Side-chain replacements in a nanobody against a CdiI immunity protein domain

The target is a CdiI immunity protein domain-containing protein from Lacticaseibacillus.

Target sequence, possibly one domain of the protein: MMATIDQLSQEAQQTALENFIAFYTAHYHADGMDVLSQLDQSGHVADINQYLLDNRSLTAEDVKNGLLTQRRGNLIGLIQALNISFNANGIPDTPWETWLQNIVADLPQGL

Starting nanobody, numbered sequentially along the chain: EVQLVESGGGLVKPGGSLRLSCAASGFSVRSYGMAWFRQAPGKEREFVSAISNSGRTYYADSVKGRFTISRDNAKNSLYLQMNSLRAEDTAVYYCARVIVRKSRRLRIWPLYWGQGTLVTVSS

Computed backbone of the complex, before any changes:
């Protein structure tokens, strides 16, 4: 049974958010997450990106903890805007890397 | 409805400066990648500068050190400050809302365009 981020148990939601943060931060430095702004009409991508820019000197662990405490609403809101489903353990229906590759593959040829 | 309206073009002598503006409506410039392109007579439209959603800036090699892209979120506007202008900078300049992606190389997908503003650099 697949669930939305807000339907998950606390433990599963924590797992989902931590995995999403790891994925997001791995691609942020290459502006790889700009493509998600086309799916996010509420500005969650912009808020998360501003947090990462403002805190660029922090360790990966400190960035993760800061996002979970200070940008949790943006993370949940973004995942909802992306229309992602999870299993009961907080693992997405499509692996994040594959999902991103599919999104990018649907773009026209870039300049 | 997404609209982009450029202004600030004109005639300027070599070595001079101009500031181009792009007023955006229908979306917040803070939330998207934005870029300037230009098209000289008889040439294809070419990349000039971009600012990504995250605020990183990118420049074509031919304009680095002379041009500065910026945005003003309160005025919902994009700017291009052009200094030390040269004859080869003569072109119609276009504002665009874009997707920016950089892995090994910079890729830019222009999705919405303005109508352009003419910059002429002539002695």
């Amino acid at each position: 049974m697949m669930a939305t981020i807000d339907q998950l148990s606390q433990e599963a939601q924590q797992t989902a958010l931590e995995n999403f943060i790891a994925f997001y931060t791995a691609h942020y430095h290459a502006d790889g997450m700009d493509v998600l702004s086309q799916l996010d009409q509420s500005g969650h991508v912009a808020d998360i990106n501003q947090y990462l820019l403002d805190n660029r000197s922090l360790t990966a662990e400190d960035v993760k903890n800061g996002l979970l405490t200070q940008r949790r609403g943006n993370l949940i809101g973004l995942i909802q805007a992306l229309n992602i489903s999870f299993n009961a353990n907080g693992i997405p229906d499509t692996p994040w890397e594959t999902w991103l590759q599919n999104i990018v593959a649907d773009l026209p040829q870039g300049l | 409805e997404v609209q982009l309206v450029e202004s600030g073009g004109g005639l300027v002598k070599p070595g001079g400066s101009l500031r181009l503006s792009c007023a955006a409506s229908g979306f917040s410039v803070r939330s998207y990648g934005m870029a300037w392109f230009r098209q000289a007579p008889g040439k294809e439209r070419e990349f000039v500068s971009a600012i990504s959603n995250s605020g990183r800036t990118y420049y074509a090699d031919s304009v680095k050190g002379r041009f500065t892209i910026s945005r003003d979120n309160a005025k919902n506007s994009l700017y291009l400050q052009m200094n030390s202008l040269r004859a080869e900078d003569t072109a119609v300049y276009y504002c665009a809302r874009v997707i920016v992606r950089k892995s090994r190389r910079l890729r830019i997908w222009p999705l919405y365009w303005g109508q352009g503003t003419l910059v002429t650099v002539s002695s």

All structures and binding effects here are computed predictions, not measurements.

Trial 1 is Asn53Ile/Ile108Val/Tyr112His, and predicted recognition of the target is far better than for the starting design. In CDR2, Ile53 gives up the asparagine's hydrogen bond to target Asn49, keeps its backbone bond and packing with target Asp34, and adds contact with target Ala46. In CDR3, position 108 keeps its backbone bond to target Leu111, and 112 has no steady contact. Nonpolar packing at 53 is a plausible cause, though it is not isolated here. This variant becomes the reference, the best design so far, on which trials are built and judged.

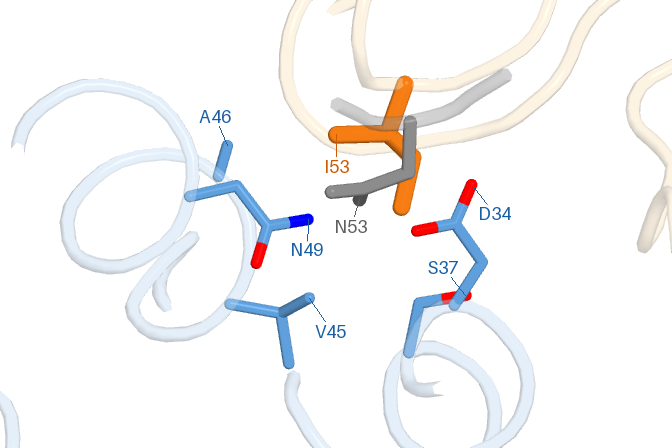
Asn53Ile near target Asp34, Ala46 and Asn49, with the old side chain gray, the new one orange and target residues blue. In every panel, a dashed line is a polar contact in that particular model; the text goes by what most predictions agree on, which may be fewer bonds.

Under Ser54Ala/Tyr58Asp/Arg107Lys/Val108Ile, trial 2, the interface is expected to become far weaker. Ala54 and Lys107 settle against target Tyr28 and Gly110, respectively, but binder position 58 loses its hydrogen bond to target Asp31, and binder Arg101 loses its bond to the target Gly32 backbone. Putting a carboxylate near another carboxylate may account for part of the loss.

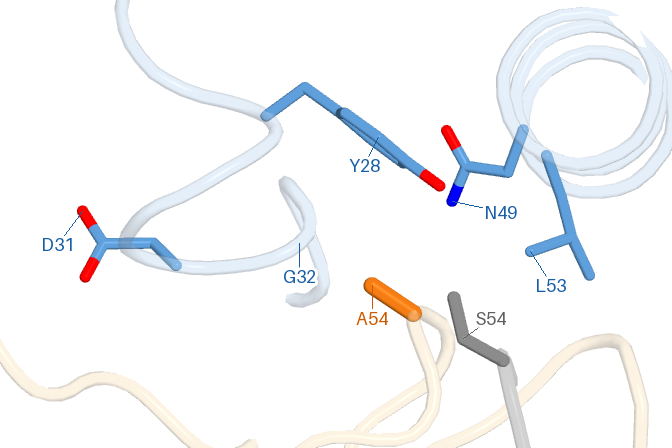
Ser54Ala near target Tyr28, Asp31 and Asn49.

Trial 3 is Ile53Ser; relative to the reference, predicted binding deteriorates. Serine hydrogen-bonds to target Asp34 and Asn49 but gives up the packing against Asp34 and Ala46. Polar groups must shed water to pair up, so the new bonds probably repay less than the buried nonpolar surface does.

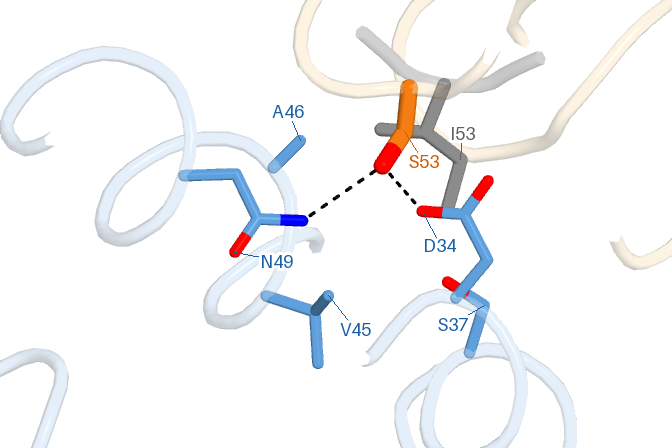
Ile53Ser near target Asp34, Ala46 and Asn49.

In the Ile53Leu/Gly55Val/Ser103Arg variant, trial 4, modelled recognition is poorer. Leu53 keeps the isoleucine's contacts and adds target Val45. Binder Val55 only grazes target Leu53, and Arg103 in CDR3 finds no steady partner. These contacts do not explain the decline.

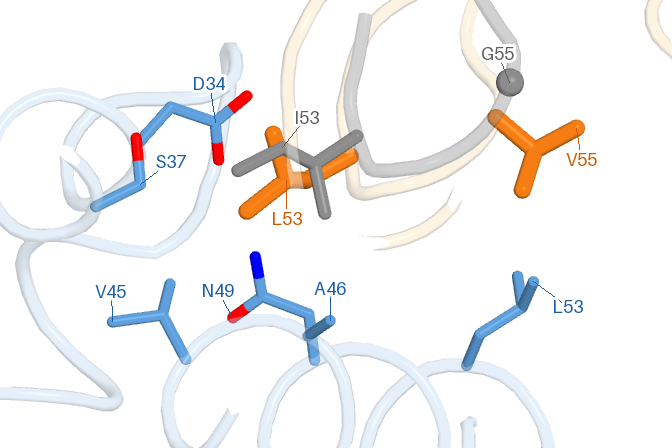
Ile53Leu/Gly55Val near target Asp34, Val45, Ala46 and Leu53.

With Arg97Pro/Arg101Gly/Trp109Phe/Pro110Ala, trial 5, the interface is predicted to become far weaker. The variant cannot be placed reliably on the target, so only the old CDR3 contacts can guide us. Arg97 has no steady partner, but Arg101 holds target Gly32 and Val104, Trp109 lies along target Leu107 to Gly110, and Pro110 meets target Leu111. Shrinking these side chains may loosen the grip, while moving prolines and adding glycine may reshape the loop.

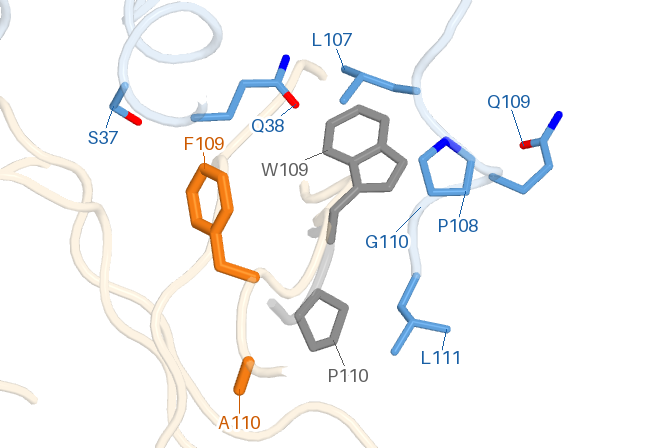
Trp109Phe/Pro110Ala, overlaid on the reference pose, near target Leu107 to Leu111.

Trial 6 is Ile99Leu; against the reference, computed binding improves. This CDR3 residue still rests against target Val35 and Gln38 and now reaches target Leu107. Binder Arg101 also gains contact with Val35, while binder Trp109 loses target Gln109. The two isomers differ in branching, so the gain probably comes from shape. Leu99 is carried forward into the new reference.

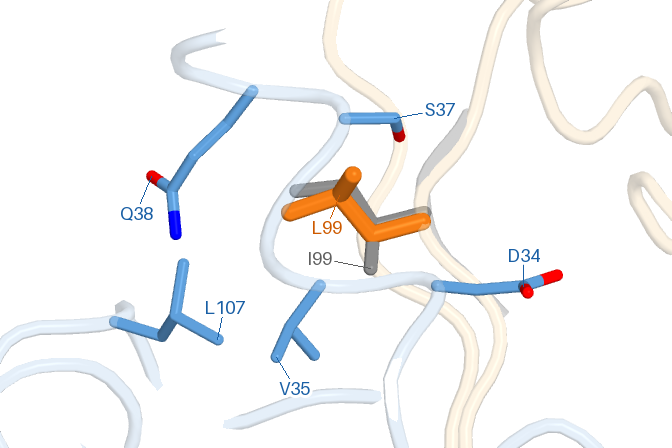
Ile99Leu near target Val35, Gln38 and Leu107.

In trial 7, Ile53Ser/Leu99Ile/Lys102Gly, predicted recognition is far poorer. Ser53 again trades packing for hydrogen bonds, Ile99 keeps the leucine's partners and adds target Asp34, and position 102 remains marginal. Target Asp31 gains a salt bridge to binder Arg101 but loses its links to binder Ser52 and Arg56. Trials 3 and 6 suggest that the first two replacements both cost something, leaving the glycine's share unknown.

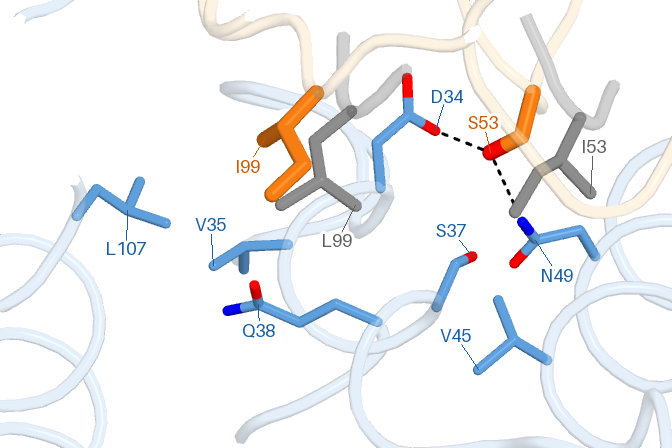
Ile53Ser/Leu99Ile near target Asp34, Val35, Gln38 and Asn49.

Under Ser103Gly, trial 8, the interface is expected to be about as strong as before. Neither residue makes steady contact with the target, which fits a tolerant spot in CDR3. The reference keeps serine.

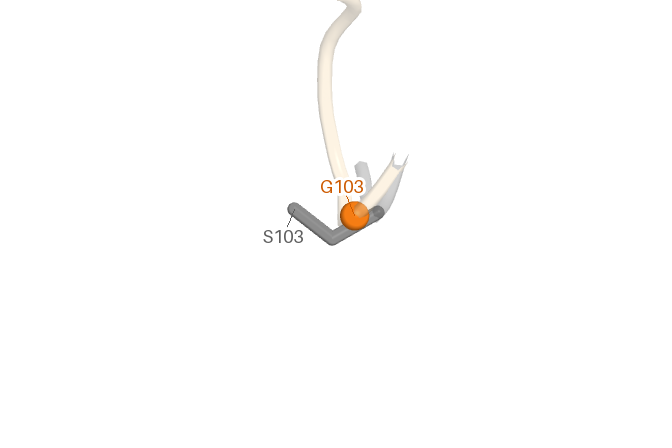
Ser103Gly, with no target residue close enough to be drawn.

Trial 9 is Arg30Trp/Ser54His/Trp109Gln; predicted binding deteriorates sharply. No dependable model of the complex emerges. Tryptophan cannot reproduce the salt bridge from Arg30 in CDR1 to target Asp47, and glutamine lacks the broad ring that Trp109 lays against target Leu107, Pro108 and Gly110. Either loss could matter, as could extra bulk at binder position 54.

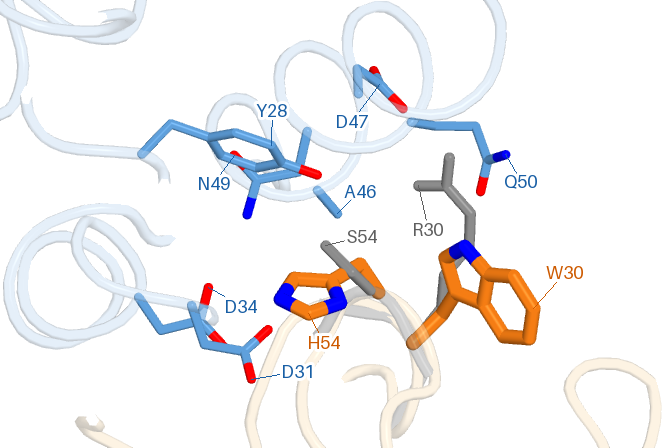
Arg30Trp/Ser54His, overlaid on the reference pose, near target Tyr28, Asp31, Ala46 and Asp47.

In the Leu99Val/Leu106Ile/Arg107Gly variant, trial 10, computed recognition is far poorer. Val99 keeps the leucine's partners, but binder positions 106 and 107 lose their light touch on the target's C-terminal tail. The backbone hydrogen bond between binder Val108 and target Leu111 also disappears. A flexible glycine may unsettle its neighbour, although the replacements cannot be separated.

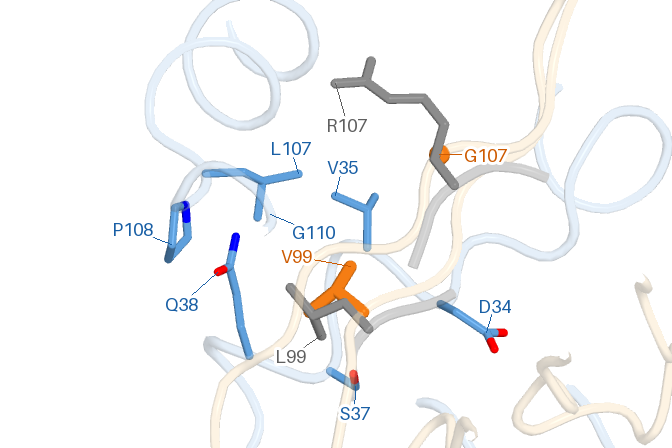
Leu99Val/Arg107Gly near target Val35, Gln38, Leu107 and Gly110.

With Ser52Lys/Ile53Lys/Leu99Asn/Val108Ile, trial 11, the interface is predicted to become far weaker. The new contacts are unknown because the binder's placement is uncertain. In the reference, the small Ser52 hydrogen-bonds to target Asp31, while Ile53 and Leu99 supply nonpolar packing. Lysines may simply be too long here, despite the acidic surface, and asparagine is a polar substitute for leucine.

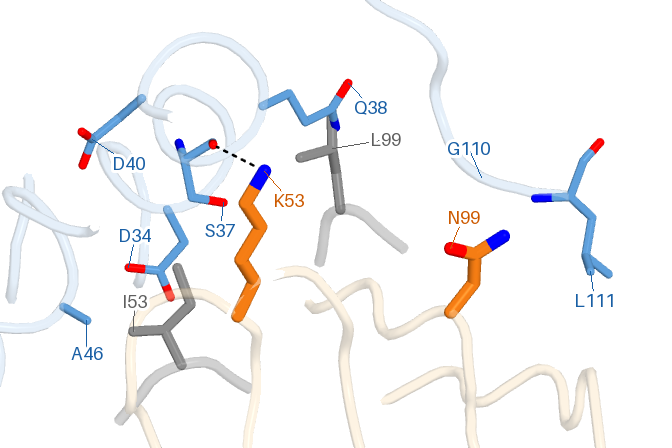
Ile53Lys/Leu99Asn, overlaid on the reference pose, near target Asp34, Gln38 and Ala46.

Trial 12 is Ser54Arg/Leu99Ile/Arg104Gly/His112Tyr; relative to the reference, modelled binding improves. Where Ser54 only brushes the target, Arg54 lies against target Tyr28 and hydrogen-bonds to it, as suits a long side chain with a flat, polar tip. Binder Arg56 exchanges its salt bridge with target Asp31 for a bond to the target His29 backbone. Ile99 loses target Leu107, and binder positions 104 and 112 have no steady contacts before or after. Arg54 is a plausible contributor, but all four replacements enter the new reference together.

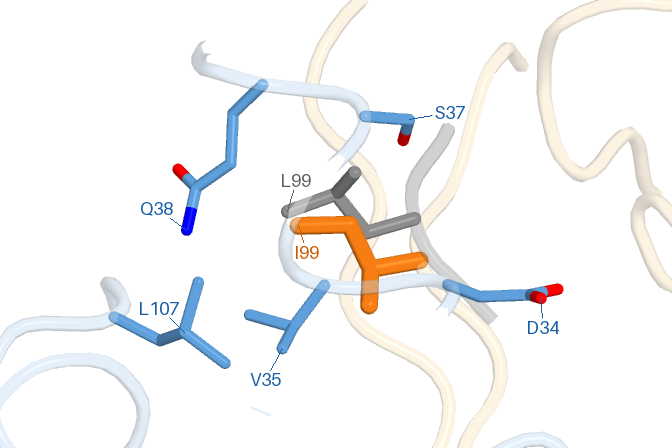
Leu99Ile near target Val35, Gln38 and Leu107.

In trial 13, Arg54Ile/Ile99Leu/Arg101Glu, predicted recognition is far poorer. The complex cannot be modelled with confidence. Isoleucine cannot supply the side-chain hydrogen bond to target Tyr28, and glutamate reverses the charge of the residue bonded to the target Gly32 backbone. Since Leu99 is favorable alone in trial 6, the lost arginines are the likelier causes.

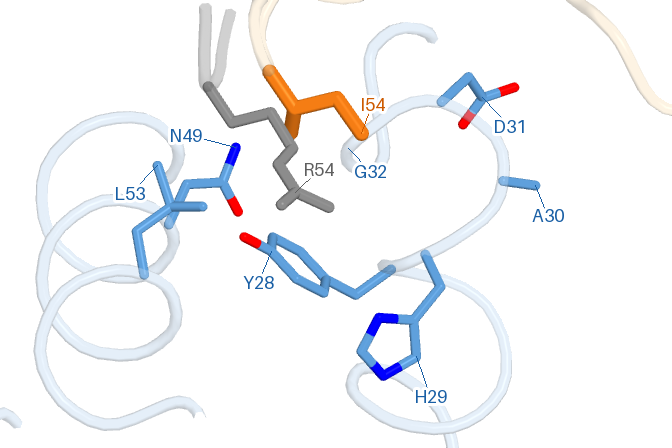
Arg54Ile, overlaid on the reference pose, near target Tyr28, Asp31 and Gly32.

Under Arg54Leu, trial 14, the interface is expected to become far weaker. Leucine touches target Tyr28, Asp31, Gly32 and Asn49, but the hydrogen bond to Tyr28 is gone, as is the backbone bond between binder Lys102 and target Ala30. It probably covers polar groups without offering them a partner, so wider contact need not mean a better fit.

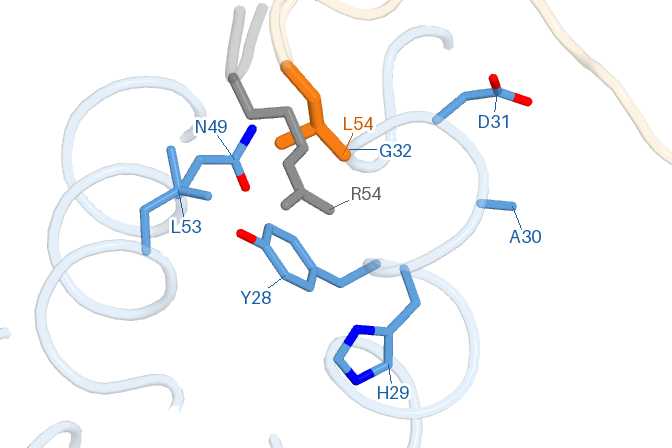
Arg54Leu near target Tyr28, Asp31, Gly32 and Asn49.

Trial 15 is Tyr32Phe; predicted binding persists essentially unchanged. Either ring at this CDR1 position rests against target Ser37, suggesting that the hydroxyl adds little. The reference keeps tyrosine.

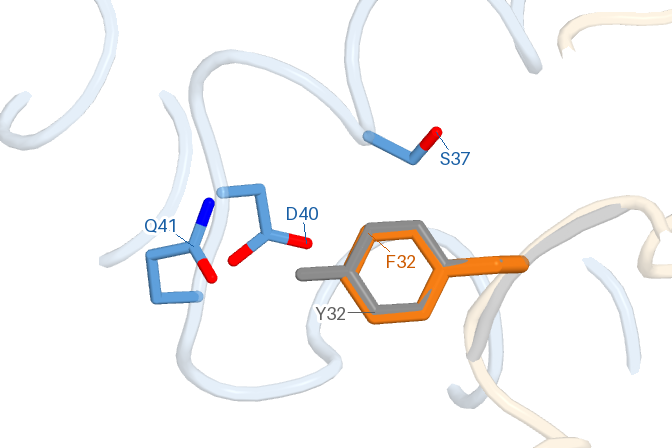
Tyr32Phe near target Ser37, Asp40 and Gln41.

In the Ser31Trp variant, trial 16, modelled recognition is far poorer. Ser31 in CDR1 skims target Ser37, Gly43 and Ala46, and with tryptophan there the binder has no reliable placement. A light contact may mark a narrow gap that cannot take a large ring.

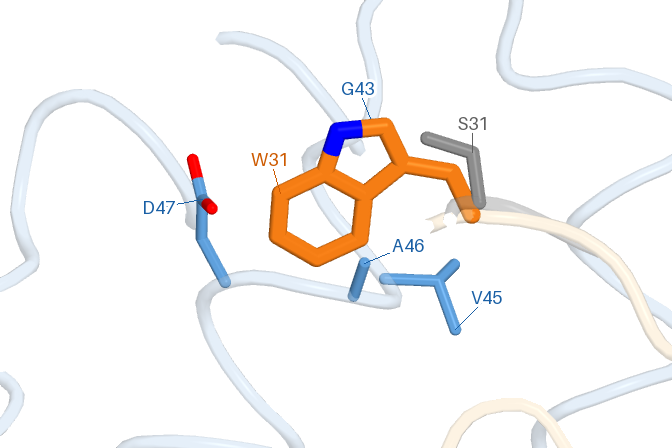
Ser31Trp, overlaid on the reference pose, near target Gly43, Val45, Ala46 and Asp47.

The best design overall comes from trial 12. It differs from the start by Asn53Ile/Ser54Arg/Arg104Gly/Ile108Val and is predicted to bind far better, with a confidently modelled interface.

Final sequence: EVQLVESGGGLVKPGGSLRLSCAASGFSVRSYGMAWFRQAPGKEREFVSAISIRGRTYYADSVKGRFTISRDNAKNSLYLQMNSLRAEDTAVYYCARVIVRKSGRLRVWPLYWGQGTLVTVSS

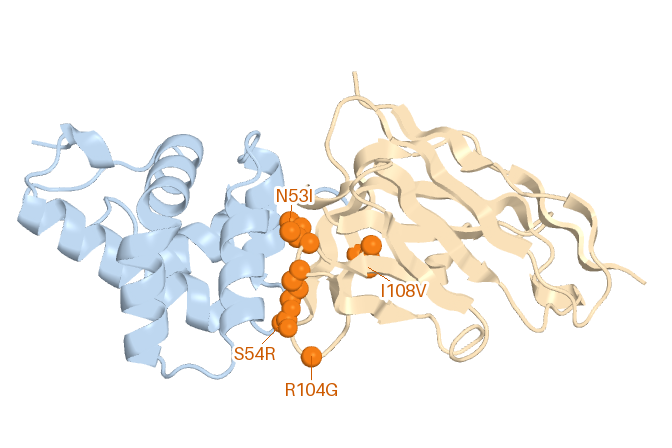
The whole final complex, with the target pale blue, the binder pale orange and side chains that differ from the start as orange spheres.

The predictions favor a CDR2 with mixed chemistry: nonpolar isoleucine at 53 against target Asp34 and Ala46, arginine at 54 against target Tyr28, and hydroxyl groups at 52 and 58 for target Asp31. In CDR3 they favor leucine or isoleucine at 99 against the target helix bearing Val35 and Gln38, with leucine ahead in the only direct comparison. The better designs also keep Arg30 for target Asp47, Arg101 for target Gly32, and Trp109, Pro110 and the backbone of 108 along the target's tail, although these positions, like 52 and 58, are varied only in combinations.

Phenylalanine at binder position 32 and glycine at 103 appear tolerated. Single replacements argue against serine at 53, leucine at 54 and tryptophan at 31. Combined replacements warn, less specifically, against acidic residues at 58 or 101, lysines at 52 and 53, and changes that loosen the hold of CDR3 on the target's tail.